How does a small helical protein get a grip on a patch where greasy side chains sit right beside acidic ones? That was the problem posed by this site on an EfeO-type cupredoxin-like domain-containing protein from Euryarchaeota. Its loops and short stretches of strand mix methionine, phenylalanine, valine and proline with a histidine and several aspartates, so a binder has to cover nonpolar surface without stranding polar groups away from water.

The target sequence: MTPDTAAAQAARSVTINIVAVDMAFDTDTITVPAGAEVTINLDNQDDSVPHNVSFYTDSSAARAIFIGDLITGPDKVTQTFTAPAEPGTYFFQCDVHPFMSGAFIVE

The starting design, a 70-residue minibinder: DYLQRKIAIFKEDAKTMKPKLIATYFKKMVVFFKEKHPDLFEEHKEELKALYEEAKKDDPEYFNDDSYLN

Every structure and binding effect here was computed from modelled interfaces, and none was measured.

At the start, the binder's first helix reached the target's Pro50, His97 and Pro98, and the loop after it met Val49. The second helix laid Leu21, Tyr25, Lys28 and Phe32 across a surface running from the target's Asp22 and Met23 to Pro98 and Phe99, with Tyr25 hydrogen-bonded to the target's His97. Each trial made one or more swaps in the best binder so far, the parent.

The first trial paired Lys6→Asn with Met29→Arg. Lys6 had rested on the target's Pro98 and hydrogen-bonded to the backbone of Asp95, while Met29 grazed the target's Phe99. Predicted affinity fell sharply, and the variant could not be placed reliably on the target. A lost hydrogen bond or a new charge beside an aromatic ring could have been responsible.

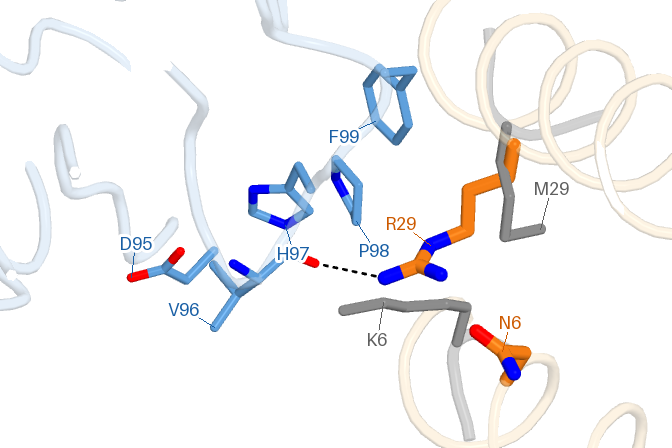
Met29→Arg and Lys6→Asn near the target's Asp95, Pro98 and Phe99, with old side chains in gray, new ones in orange and target residues in blue. The close-ups each come from a single predicted structure, whose polar contacts are dashed; the text counts only contacts that most of the models share.

Next came Thr16→Lys, at the end of the first helix, where threonine only brushed the target's Ser48. The variant was predicted to bind more strongly and became the parent. Lysine made the same faint contact, so the contacts offered no explanation.

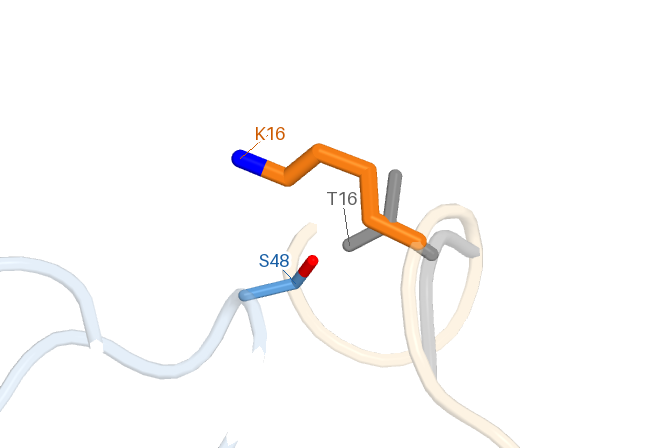
Thr16→Lys beside the target's Ser48.

The third trial combined Lys6→Arg, Asp13→Met and Lys16→His. Lys6 lay against the target's Pro98 and bonded to the backbone of Asp95 and Val96. Asp13 skimmed the target's Pro50, Val96 and His97, and Lys16 skimmed Ser48. The model suggested much lower affinity and gave no dependable pose, leaving no way to single out a swap.

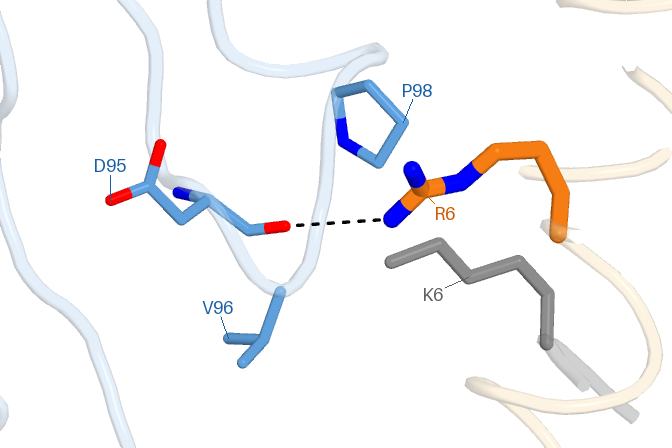
Lys6→Arg with the target's Asp95, Val96 and Pro98.

Lys28→Val and Phe32→Val followed in the second helix. Lys28 stretched over the target's Met23 and Phe99 and hydrogen-bonded to the Met23 backbone, while Phe32 covered Pro98 and Phe99. The modelled interface weakened drastically, and no clear binding position emerged. Valine is short and a poor helix former, so the pair may have cost both reach and helix stability.

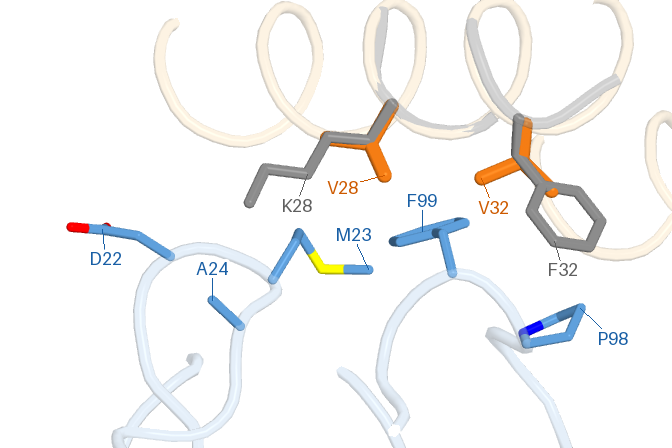
Lys28→Val and Phe32→Val, with the variant laid onto the parent's pose, near the target's Met23, Pro98 and Phe99.

Met17→Tyr changed the loop residue that leaned on the target's Val49. Predicted affinity dropped steeply, and the pose became uncertain. A flexible methionine can mold itself around a valine, whereas a rigid ring may not have fitted.

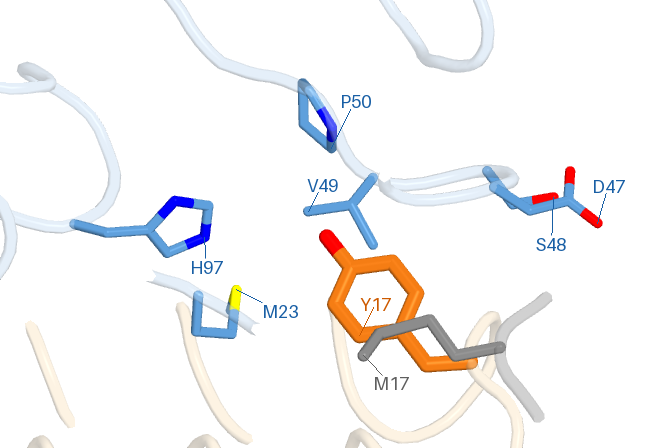
Met17→Tyr near the target's Ser48, Val49 and Pro50.

The sixth trial brought Asp13→Asn, Glu46→Ala and Asp58→Lys. Asp13 lightly touched the target's Pro50, Val96 and His97, while the other two, in the binder's third helix, had no consistent contact. The variant was predicted to bind far more strongly, and all three swaps were carried forward. Asn13 settled against the target's Pro50, Lys28 gained a hydrogen bond to the backbone of the target's Asp22, and the third-helix positions stayed clear. Shedding negative charge may have suited this aspartate-rich site, but no swap could be credited alone.

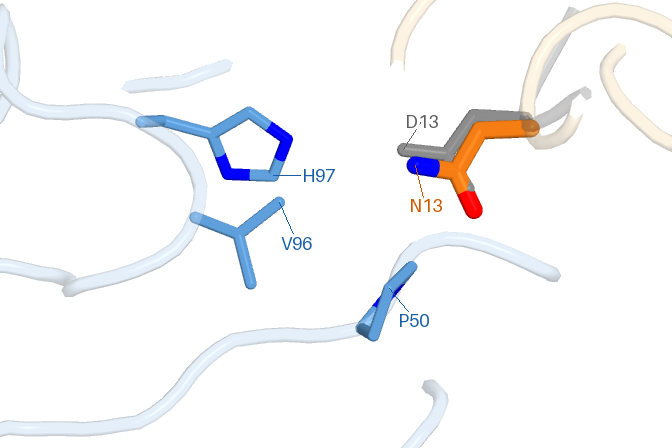
Asp13→Asn with the target's Pro50, Val96 and His97.

Then came Met17→Ala, Leu21→Tyr and Met29→Val. Met17 sat on the target's Val49, Leu21 nestled among Asp22, Met23, Asp46 and Val49, and Met29 grazed Phe99. The model put affinity far below the parent's. The binder adopted a different pose, with Ala17 on the target's Val96, Tyr21 on Val96 and Pro98, and Val29 just reaching Ile67. Reshaping these side chains together had probably spoiled the original fit.

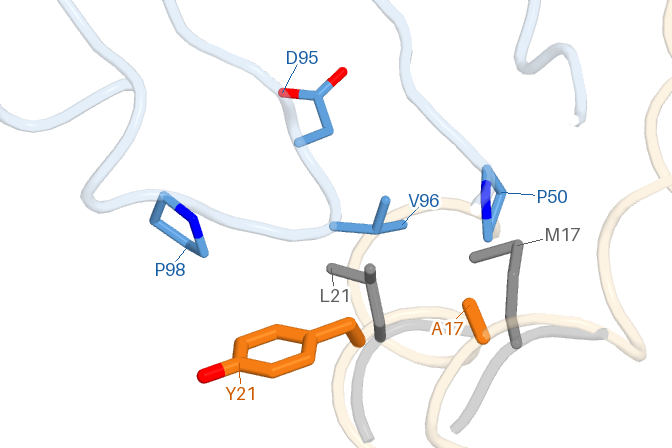
Leu21→Tyr and Met17→Ala, with the old binder laid onto the new pose, near the target's Pro50, Val96 and Pro98.

Leu21→Met altered only the leucine lodged among the target's Asp22, Met23, Asp46 and Val49. The computed interface became much weaker. Methionine kept those neighbors except Val49, and Lys28 lost its hydrogen bonds to the backbone of the target's Asp22 and Met23. Leucine's particular shape, beyond its greasiness, may have helped seat the second helix.

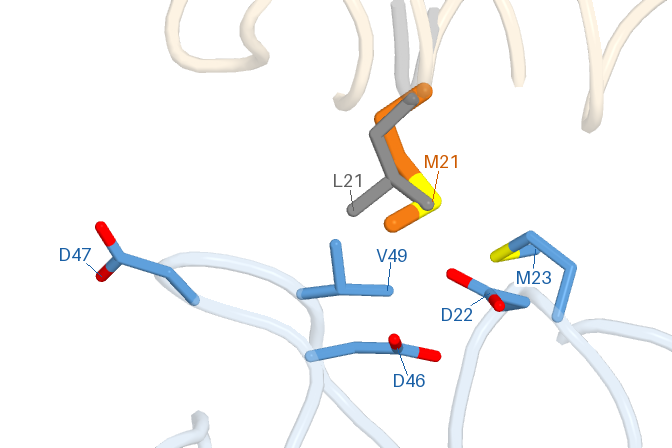
Leu21→Met among the target's Asp22, Met23, Asp46 and Val49.

Lys16→Asn replaced a residue that by now hydrogen-bonded through its own backbone to the target's Ser48. Predicted affinity stayed about the same, and the parent was retained. Asparagine kept the bond, as might be expected of a main-chain interaction, and lysine's charge seemed dispensable here.

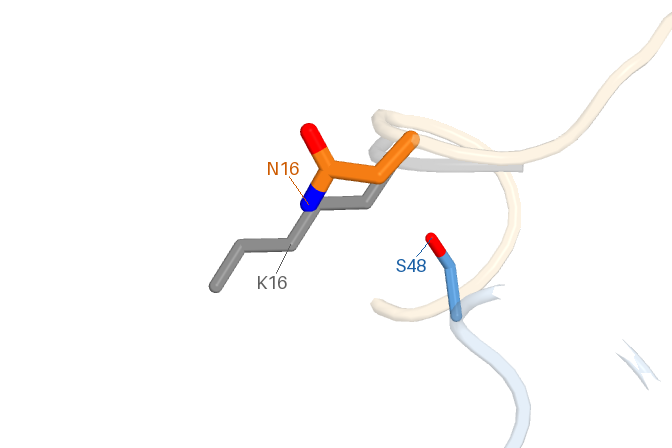
Lys16→Asn beside the target's Ser48.

Phe32→Met exchanged the ring lying over the target's Pro98 and Phe99 for a flexible chain. The variant was predicted to bind far less strongly and had no trustworthy pose. Flat aromatic faces stack well against proline and other rings, which may be what methionine, like valine earlier, could not supply.

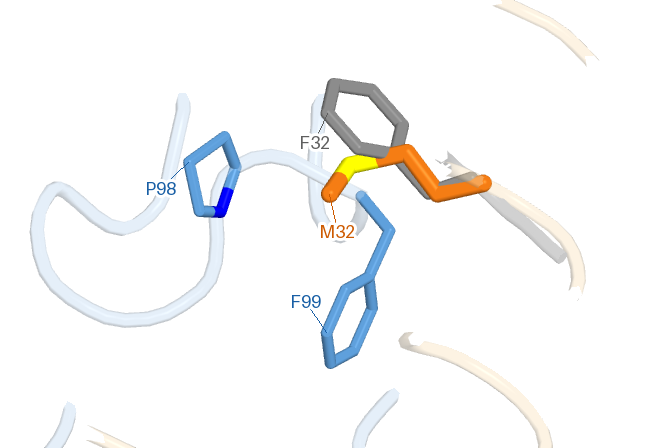
Phe32→Met with the target's Pro98 and Phe99.

Asn13→Leu revisited the first-helix residue resting on the target's Pro50. The model suggested higher affinity, and this became the parent. Leucine met the same proline, probably offering a better nonpolar match and favoring the helix too. Methionine had appeared here in a poorly rated variant, but with other swaps that obscured its effect.

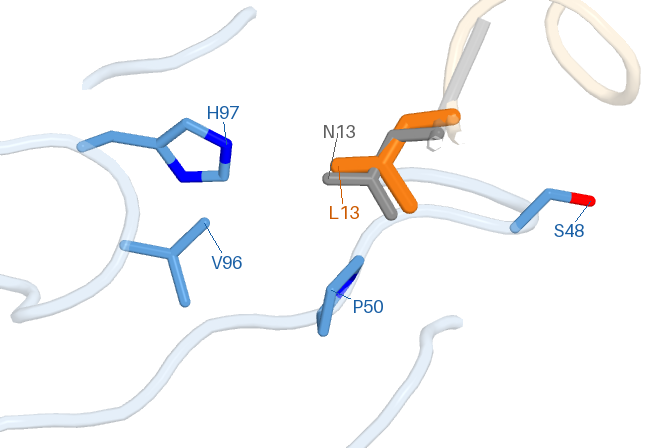
Asn13→Leu near the target's Ser48, Pro50, Val96 and His97.

The twelfth trial joined Lys6→Asn to Glu43→Lys. Lys6 still lay on the target's Pro98 and bonded to the backbone of Asp95 and Val96, while Glu43, in the third helix, had no regular partner on the target. The modelled interface strengthened, and both swaps were kept. Asn6 held on to Pro98 without the hydrogen bonds, the binder's Tyr2 joined it there, and Lys43 stayed out of contact. Either the added packing or the distant charge reversal could have helped. In hindsight, Met29→Arg looked the likelier problem in the first trial, though the parent had changed since.

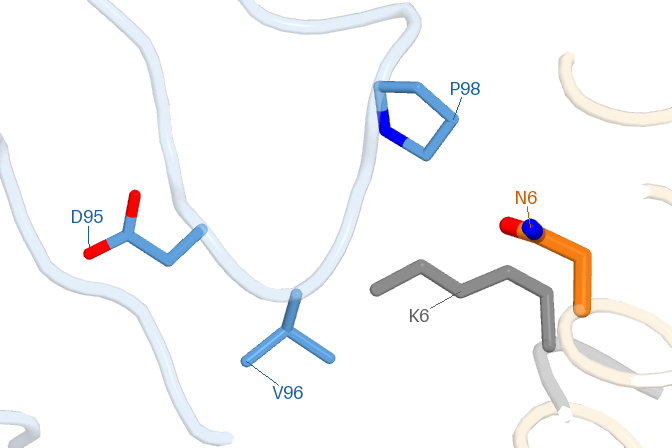
Lys6→Asn with the target's Asp95, Val96 and Pro98.

Leu21→Ser put a small polar group where leucine pressed against the target's Asp22, Met23 and Asp46. Predicted affinity plunged. Serine made no lasting contact, and the binder's Thr24 lost its hold on the target's Met23. Serine was probably too short to fill the space.

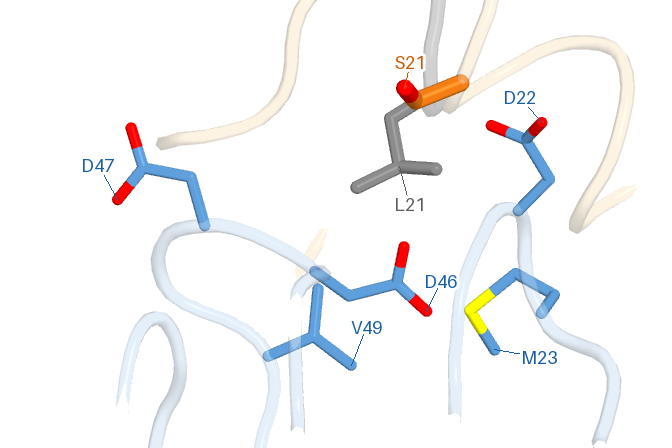
Leu21→Ser near the target's Asp22, Met23 and Asp46.

Tyr2→Ala, Leu21→Val and Lys28→Asp came together. Tyr2 covered the target's Pro98, and Leu21 met Asp22, Met23 and Asp46. Lys28 lay along the target's Met23 and Phe99 while bonding to the Asp22 backbone. The variant was expected to bind much less strongly, and its position could not be pinned down. All three side chains had shrunk, and Asp28 may also have been repelled by the target's Asp22, but these effects could not be separated.

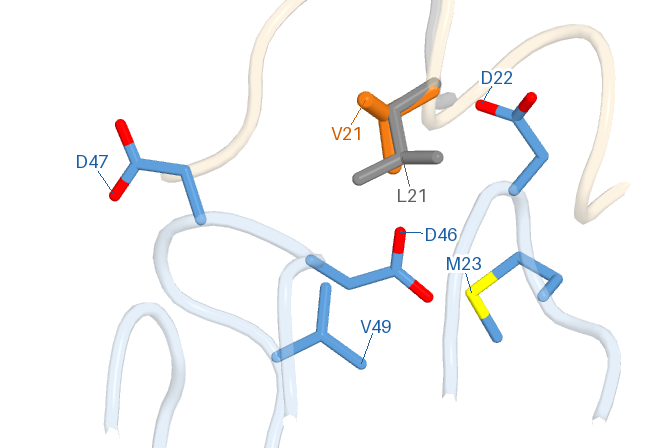
Leu21→Val, with the variant laid onto the parent's pose, near the target's Asp22, Met23 and Asp46.

Tyr2→Gln changed just the first-helix ring resting on the target's Pro98. The model left affinity roughly where it was, so the parent stayed. Glutamine only brushed the proline, but the binder's Phe33 now leaned on it, perhaps making up the difference.

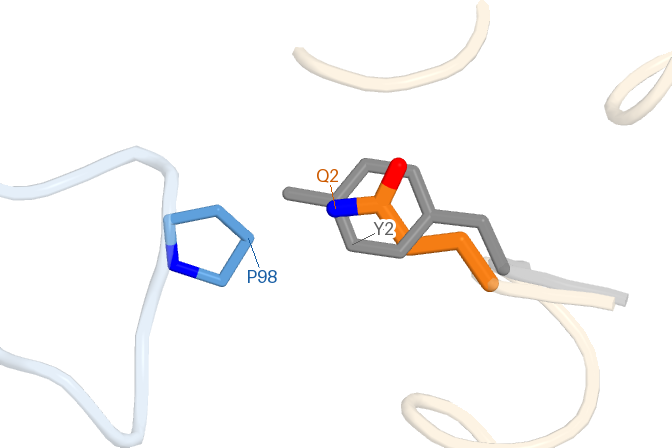
Tyr2→Gln beside the target's Pro98.

Phe33→Tyr added a hydroxyl to a second-helix residue that had no consistent target contact in the parent. The computed interface weakened greatly. Tyr33 grazed the target's Pro98 and Met29 settled onto the target's Phe99, while Tyr2 lost its contact with Pro98. The hydroxyl may have disturbed how the binder's helices fitted together, though these small shifts did not explain so large a drop.

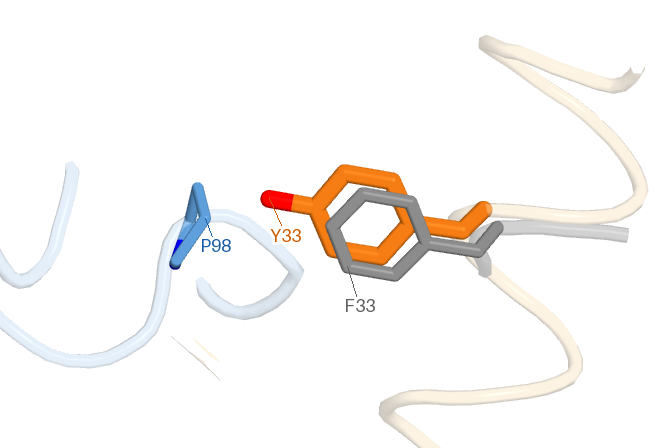
Phe33→Tyr near the target's Pro98.

The best design overall came from the twelfth trial. It carried Lys6→Asn, Asp13→Leu, Thr16→Lys, Glu43→Lys, Glu46→Ala and Asp58→Lys, had a confidently modelled interface, and was predicted to bind far better than the start.

Its sequence: DYLQRNIAIFKELAKKMKPKLIATYFKKMVVFFKEKHPDLFEKHKAELKALYEEAKKKDPEYFNDDSYLN

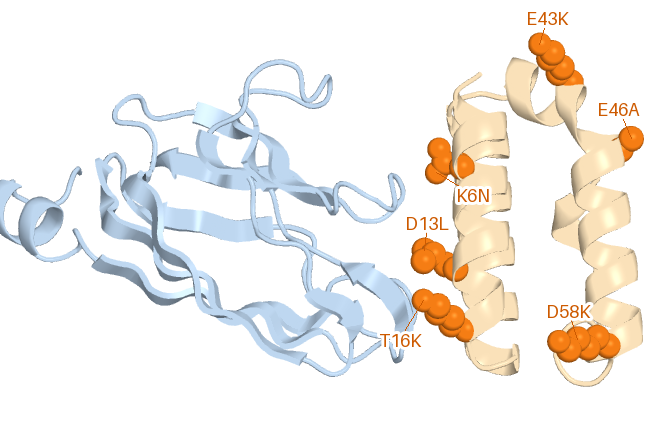
The whole final complex, with the target in pale blue, the binder in pale orange and side chains that differ from the start as orange spheres.

For this target, the predictions favored a closely fitted, largely nonpolar face built around the binder's second helix. They preferred Leu21 against the target's Asp22, Met23 and Asp46, and an aromatic Phe32 over Pro98 and Phe99. Between them, the best design kept Lys28, whose long chain covered the target's Met23 and Phe99 while bonding to the Asp22 backbone, and Tyr25, which bonded to His97. Tyr25 was never varied, and Lys28 only alongside other swaps. Nearby, the predictions favored a flexible Met17 on the target's Val49 and a nonpolar Leu13 on Pro50.

Binder positions 2, 6 and 16 appeared more forgiving, and fewer acidic residues in the third helix accompanied predicted gains, though those swaps were never isolated. The predictions argued against shrinking or reshaping Leu21, putting a tyrosine ring at 17, giving up the ring at 32 or adding a hydroxyl to Phe33.